# Tuning a nanobody against a sigma-70 ECF-like protein

The target is an RNA polymerase sigma-70 ECF-like HTH domain-containing protein.

Target sequence: MDSTPKDVTRLLERWSTGDREALDELTPLVYQELRKIARRQMLKERAEHTLESTALVHEAYLRLVGQKGSKWQNRAHFFAVASEMARRILVDHAKARNAKKRGGPKVSLDDSPEPFVQQDADVIAINDALDELAKLDPRQAKIVELRYFAGLTIEETAEVIGVSTPTVKRDWLVARAFLQRALGASPEPET

Starting nanobody, numbered sequentially along the chain: EVQLVESGGGLVQPGGSLRLSCAASGFSLDDLDVIGWVRRAPGKGEELVARILSALGLTSYADSVKGRFTISADISKNTAYLQMNSLRVEDTAVYYCARADNPYASRVGDFDYWGQGTLVTVSS

Predicted complex (target, then binder):
Amino acid sequence: MDSTPKDVTRLLERWSTGDREALDELTPLVYQELRKIARRQMLKERAEHTLESTALVHEAYLRLVGQKGSKWQNRAHFFAVASEMARRILVDHAKARNAKKRGGPKVSLDDSPEPFVQQDADVIAINDALDELAKLDPRQAKIVELRYFAGLTIEETAEVIGVSTPTVKRDWLVARAFLQRALGASPEPET
Amino acid sequence: EVQLVESGGGLVQPGGSLRLSCAASGFSLDDLDVIGWVRRAPGKGEELVARILSALGLTSYADSVKGRFTISADISKNTAYLQMNSLRVEDTAVYYCARADNPYASRVGDFDYWGQGTLVTVSS
């Protein structure tokens, strides 16, 4: 049964006017709809499980809000929530694939080729580093999410966060340094 | 506008080495963009052989090239490199540099901008 469009539209309006509790009410609704869309994509594309693209997020937005609620500000804020949920879906998939690999009755001796899970490990590690950043500086974590996972422009990101565009740029530089350190993935230390 | 210009291809004997370069413009390698090297051998499809998320120093490789190829980036020159060692005849292909704005890009279809390609020929 579909969620009522009035409820989601009202929650987006409350959120856009500063009601922080509206985000907590939006999250389960957005998560449910993104899961439905991702599930349909997995059934169509057997081997590919990546939740993708602004088009999928836009489809979820229209299903929850309806065409009449499609102000760009509401849509940008919805994309912020949807992006975080999409990232969590990707992490859940990466963790599930790791658990199946570890739980299989498969004994691999030394000299085995590096396993396929390298990409899944990167997805998990990036997500964990973003969660750590969010504990220290939620604004920087949100900026990374919006700019690079949700695909918002610097101007759209600044509008959603409520800061200037120079602040968005500066915060990315600081966030990148944090993420690099948390991931420990420098090709050459301190060169 | 995103542009990618490859260089460094050529003729080399089996066991030899080459280094390919990909000069990027229109985006910065210190963003969360991914650079990949894709090759197309004659009569074969496209294969993603290496990718780098240079802002975070994350790399991965196709099994066919692990231990022989190394992808790297010089952020100050906005240039990515593919060091190819211990080359084999089956490495003969046109090599393309490609870019994705998705930090999880891991397949050929994830890449939205492509260079013109550079030919690598490995033969005795």

All the structures and binding outcomes below come from computation, and none has been measured.

## CDR1 and CDR2 around the target's Trp172

Round 1 makes the edit L32I in the binder's CDR1. What this does to predicted binding, relative to the starting design, is essentially nothing. Leu32 rests against the target's Tyr148 and Trp172, whereas isoleucine leans on its Arg147. The binder's Leu56 and Ser106 also lose a contact with target Leu183 and a hydrogen bond to target Gln119, respectively. Either aliphatic shape seems acceptable here, and the starting design remains the template, the best design so far and the base for further edits.

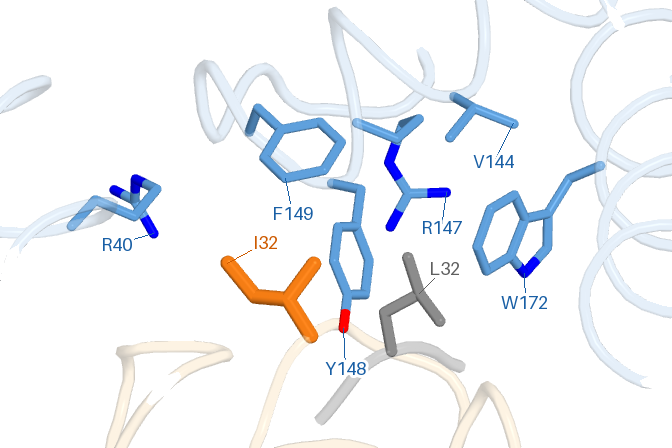
L32I, with the old side chain in gray, the new one in orange and target residues, including Arg147, Tyr148 and Trp172, in blue. The close-ups each come from a single predicted structure, whose polar contacts are dashed; only those that persist from model to model count as bonds in the text.

Once A55D is introduced into CDR2 in round 2, the nanobody is predicted to become a weaker binder. Its Ala55 uses the backbone to hydrogen-bond with the target's Gln180. The aspartate variant cannot be placed reliably on the target, so there are no new contacts to explain the drop, and the edit is discarded.

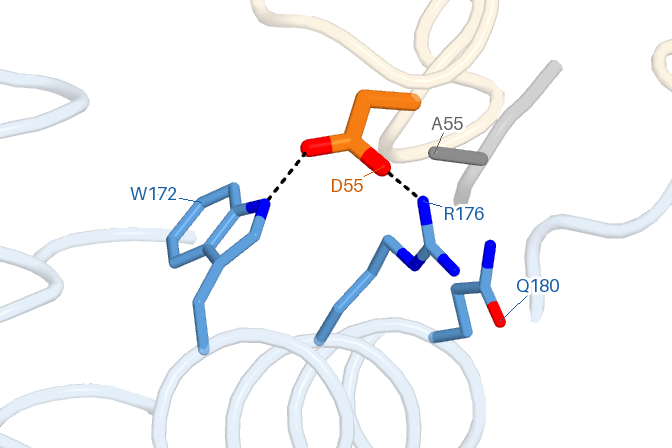
A55D beside the target's Trp172, Arg176 and Gln180.

For round 3, consider A55V, which also tends to worsen modelled binding. Valine could in principle keep the backbone bond to target Gln180, but the binder's placement is again uncertain. Since valine is neutral, charge alone is unlikely to explain both results. The template keeps Ala55.

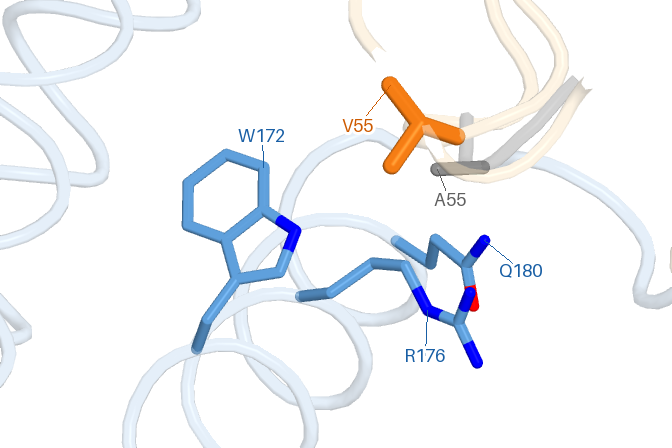
A55V with the target's Trp172, Arg176 and Gln180.

## The loops around the target's Tyr148

Round 4 edits CDR1 and CDR3 together. What L29F/Y104Q does to predicted binding is improve it, and this variant becomes the template. The binder's Tyr104 lies among the target's hydrophobic Leu90, Val123, Ile126 and Phe149. In a shifted pose, Gln104 instead sits against target Tyr148 and hydrogen-bonds to Ser53 and to both the side chain and backbone of Tyr148. The binder's Arg107 also gains a bond to the backbone of target Glu45.

Binder position 29 has no lasting contact with the target as leucine or phenylalanine, though it might influence the shape of CDR1. Because the edits arrive together, neither can take the credit alone.

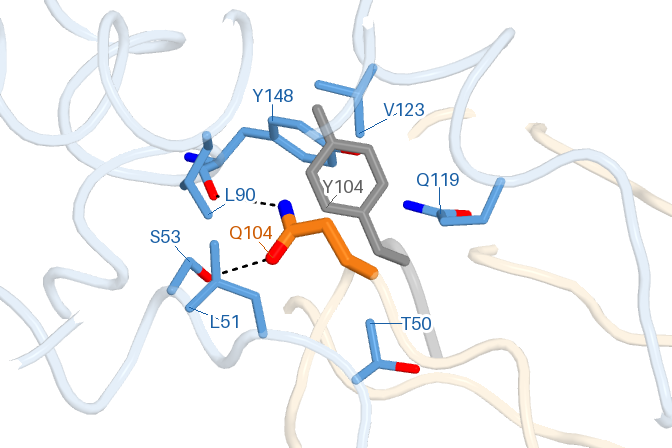
Y104Q among target residues including Ser53, Leu90, Val123 and Tyr148.

Once L56F is introduced in round 5, the nanobody becomes a tighter binder in the model, and the edit joins the template. In CDR2, Leu56 by now touches only the target's Leu179. Phenylalanine keeps that contact and also reaches Ile126, Tyr148, Trp172, Arg176 and Leu183. A broad, nonpolar ring probably fills this largely hydrophobic pocket between helices better than leucine does. The pose adjusts, and the backbone of binder Ser54 bonds to target Gln180, while CDR3 gives up bonds to the target's Glu45, His49 and Thr50.

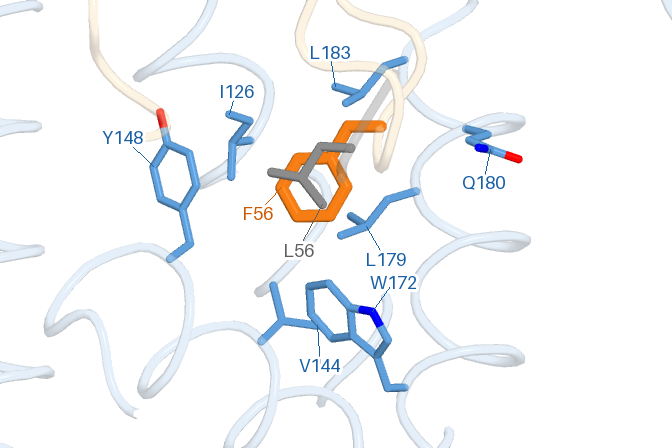
L56F with the target's Ile126, Tyr148, Trp172, Leu179 and Leu183.

Round 6 tries N102S/Q104Y in CDR3. Its effect on computed binding is close to nil, so the template stands. The binder's Asn102 hydrogen-bonds to target Glu52, while Ser102 finds no steady partner. Tyr104, however, preserves much of what glutamine does, bonding to the target's Ser53 and the backbone of Tyr148. This suggests that either residue can serve at position 104, and it is a reason not to attribute round 4 to glutamine alone.

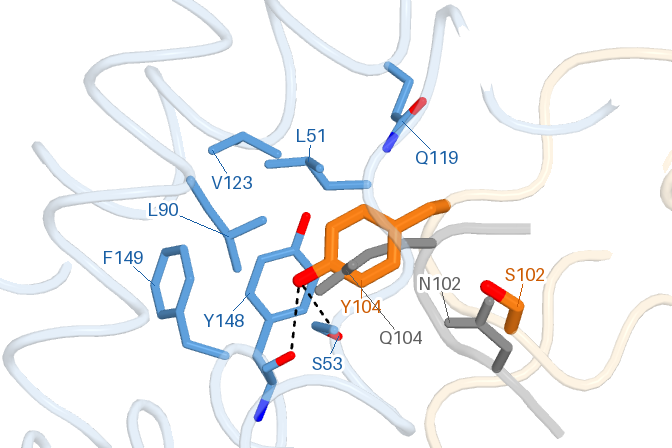
The N102S/Q104Y variant near the target's Ser53, Gln119 and Tyr148.

In round 7, consider L32H, which sharply worsens predicted binding and is dropped. The template's Leu32 nestles against the target's Arg147, Tyr148 and Trp172, but histidine touches only Gly151. The binder shifts, and its Arg51 loses a salt bridge to target Asp122. A flat, more polar ring appears to be a poor substitute for an aliphatic side chain on this patch.

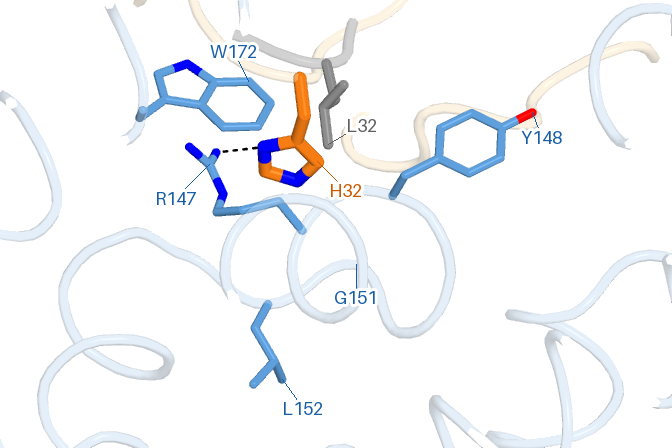
L32H with the target's Arg147, Tyr148, Gly151 and Trp172.

## Contacts with the target's Glu52 loop and Trp172 helix

Once N102Q is introduced in round 8, the nanobody is expected to bind neither more tightly nor more weakly. The longer amide exchanges a hydrogen bond to the target's Glu52 for one to its Thr54. That looks like an even trade, and the template keeps Asn102.

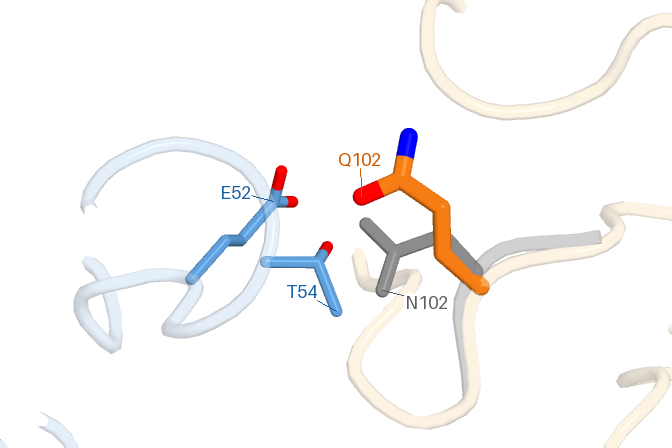
N102Q beside the target's Glu52 and Thr54.

What A55Y/N102S does to modelled binding in round 9 is improve it, and both edits enter the template. The binder's Ala55 touches target Arg176 and makes a backbone bond to Gln180. Tyr55 retains these, spreads across the target's Val144, Trp172 and Leu179, and hydrogen-bonds to the backbone of Trp172 and Arg176. Binder Ser102 rests against target Glu52 without asparagine's hydrogen bond. As the pose moves, the binder's Asp31 engages target Trp172, and its Asp30 loses a salt bridge to target Arg176.

Tyrosine's combination of a broad ring and a bonding hydroxyl plausibly suits this helix in a way that short aspartate and valine do not. Still, A55Y is not tested alone, so the gain belongs to the pair.

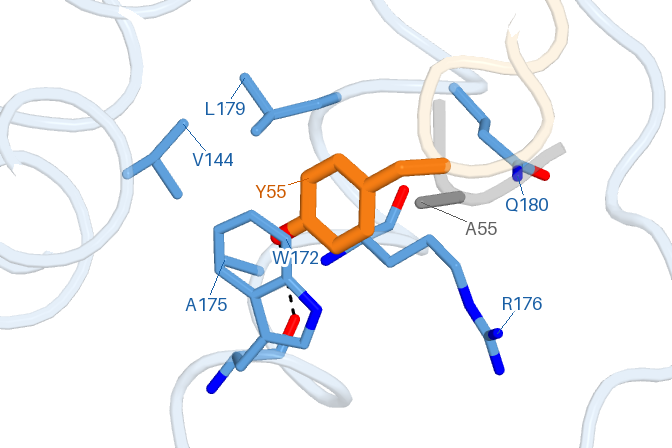
A55Y with the target's Val144, Trp172, Arg176, Leu179 and Gln180.

With Y55D/F56L in place in round 10, the nanobody becomes a far weaker binder by prediction. Its Asp55 forms a salt bridge with target Arg176 and a hydrogen bond to Trp172, but no longer reaches Val144 or Leu179. Its Leu56 meets the target's Trp172, Arg176 and Leu179, abandoning Ile126, Val144, Tyr148 and Leu183. The new charge pairing apparently cannot make up for the lost hydrophobic contact, though each edit's share is unknown. Both rings stay in the template.

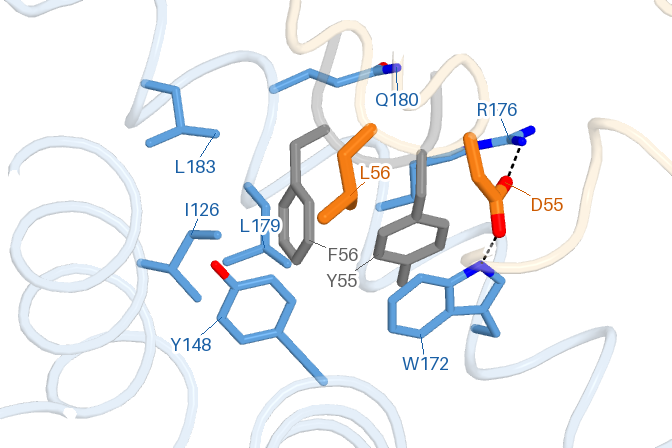
Y55D/F56L among the target's Ile126, Tyr148, Trp172, Arg176, Leu179 and Leu183.

Now consider Q104R, in round 11, which greatly worsens computed binding and is set aside. Arginine keeps the bond to the backbone of target Tyr148 and touches Gln119, but it lacks glutamine's hydrogen bonds to Ser53. The pose shifts, and the binder's Ser106 and Asp110 lose bonds to target Thr50. A long, charged side chain may disturb a polar network that accommodates neutral glutamine or tyrosine.

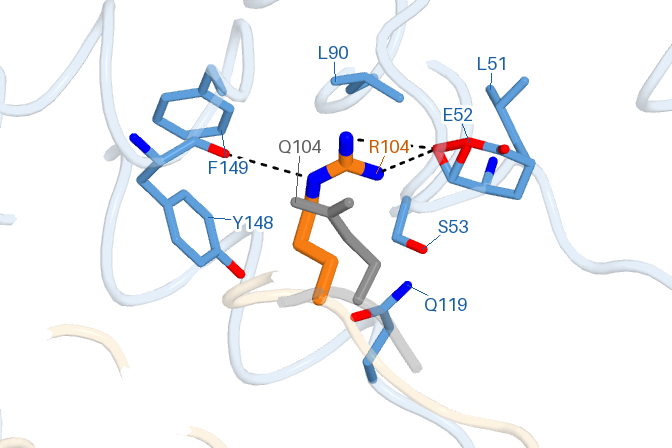
Q104R near the target's Ser53, Gln119 and Tyr148.

Round 12 brings Y55M/D110E, and what it does to predicted binding is reduce it steeply. The binder's Met55 still touches target Trp172 and Arg176, but without tyrosine's hydrogen bonds or its reach to Val144 and Leu179. In CDR3, Glu110 keeps a hydrogen bond to target Thr50, loses aspartate's bond to that residue's backbone, and brings its negative charge close to target Glu52. Reduced contact, repulsion or both could be responsible. Neither edit is kept.

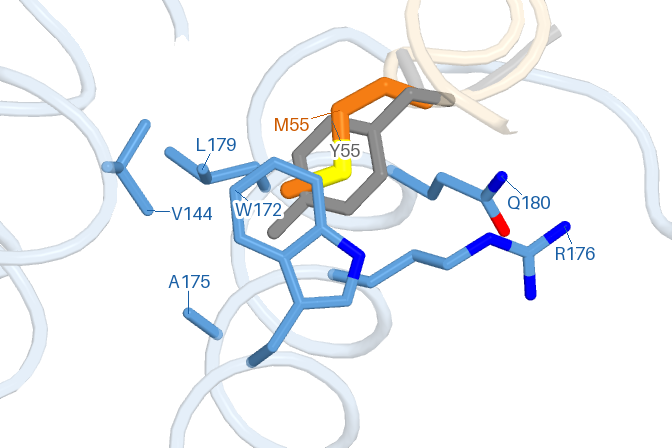
Y55M with the target's Val144, Trp172, Arg176 and Leu179.

## CDR1 and CDR2 along the target's helices

Once L32D is introduced in round 13, the nanobody is expected to bind much more weakly, and the template is unchanged. Its Leu32 lies against the target's Arg147 and Trp172, while the aspartate variant yields no trustworthy arrangement to inspect. Taken with isoleucine and histidine, the result suggests that this position prefers a nonpolar, aliphatic side chain.

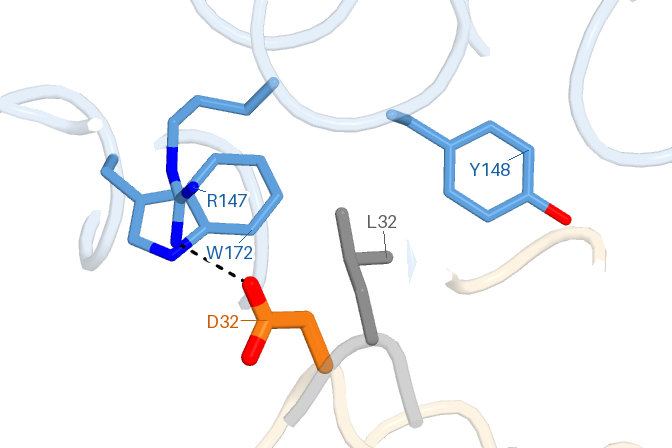
L32D beside the target's Arg147, Tyr148 and Trp172.

For round 14, consider G57V, which tends to worsen modelled binding. The binder's Gly57 only grazes the target's Gln180 and Ala185. Valine makes fuller contact with both, yet the backbone bond from binder Ser54 to target Gln180 disappears. CDR2 may need glycine's small size or flexibility to sit properly, and Gly57 stays.

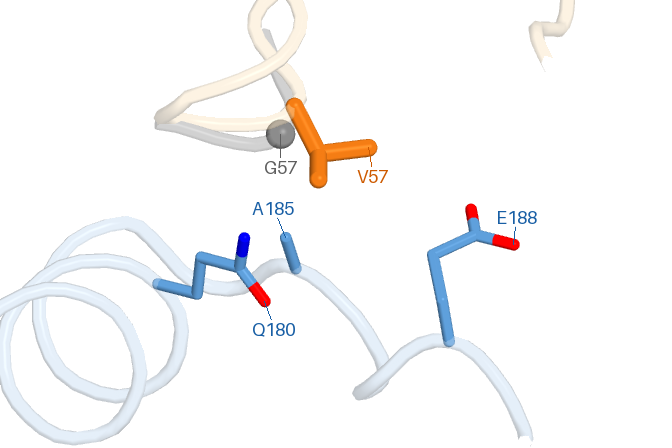
G57V near the target's Gln180, Ala185 and Glu188.

What D31F/S102R does to computed binding in round 15 is cut it severely, so neither edit is carried forward. In the template, Asp31 touches and hydrogen-bonds to target Trp172, and Ser102 sits against target Glu52. Both replacements are much bulkier, but without a dependable model of the complex the cause remains open.

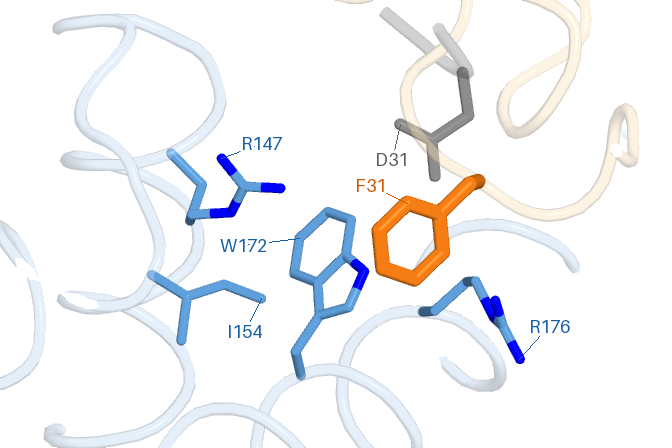
D31F with the target's Arg147, Ile154, Trp172 and Arg176.

Once F56Y is introduced in round 16, predicted binding becomes far weaker, and the template keeps Phe56. Tyrosine still meets the target's Leu179 and Leu183 and picks up Arg176, but it loses Ile126, Val144 and Tyr148. The binder's Leu48 and Arg51 also part from target Phe116, and its Ser54 no longer bonds to target Gln180. The only addition is a hydroxyl, which is probably too polar or too bulky for this pocket.

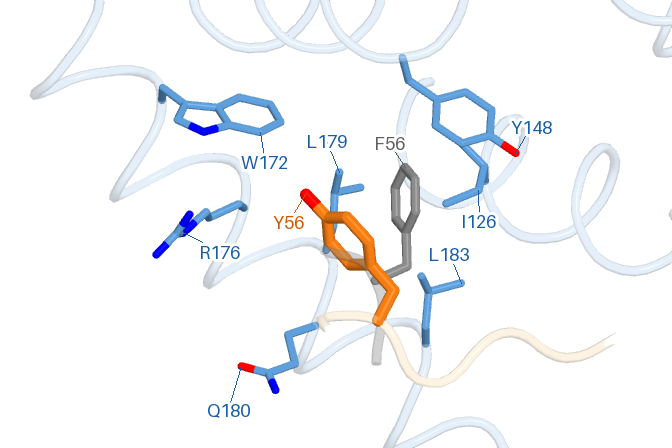
F56Y among the target's Ile126, Tyr148, Arg176, Leu179 and Leu183.

## The interface as a whole

The best design is the template from round 9, which carries L29F/A55Y/L56F/N102S/Y104Q. It is predicted to bind far better than the starting nanobody, and its interface is modelled with confidence.

Final sequence: EVQLVESGGGLVQPGGSLRLSCAASGFSFDDLDVIGWVRRAPGKGEELVARILSYFGLTSYADSVKGRFTISADISKNTAYLQMNSLRVEDTAVYYCARADSPQASRVGDFDYWGQGTLVTVSS

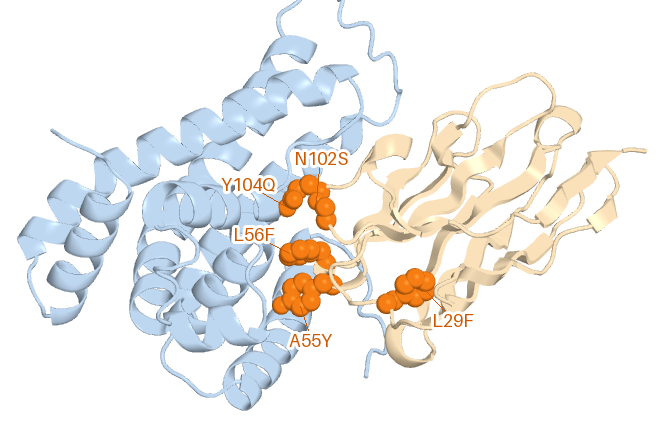
The final complex, with the target in pale blue, the binder in pale orange and the side chains that differ from the start as orange spheres.

Against this target, the predictions favor an aromatic pair in CDR2. The clearest case is binder Phe56, in the pocket lined by the target's Ile126, Val144, Tyr148, Leu179 and Leu183. Beside it, binder Tyr55 offers a ring and hydrogen bonds to the Trp172 helix, although its support comes from paired edits. Glycine is preferred to valine at binder position 57, and CDR1 does best with an aliphatic residue at 32.

In CDR3, the predictions favor a neutral hydrogen-bonding residue at 104, glutamine or apparently tyrosine, facing the target's Ser53 and Tyr148. Binder position 102 seems to accept serine, asparagine or glutamine. The best design also retains Asp31 against target Trp172, Arg51 paired with target Asp122, and Asp110 bonded to target Thr50.

The binder edits that the predictions disfavor are histidine or aspartate at 32, aspartate or valine at 55, leucine or tyrosine at 56, and arginine at 104. Met55 with Glu110, and Phe31 with Arg102, fare poorly as pairs. An added contact or salt bridge is not enough in these models when it comes at the expense of hydrophobic fit or neighboring hydrogen bonds.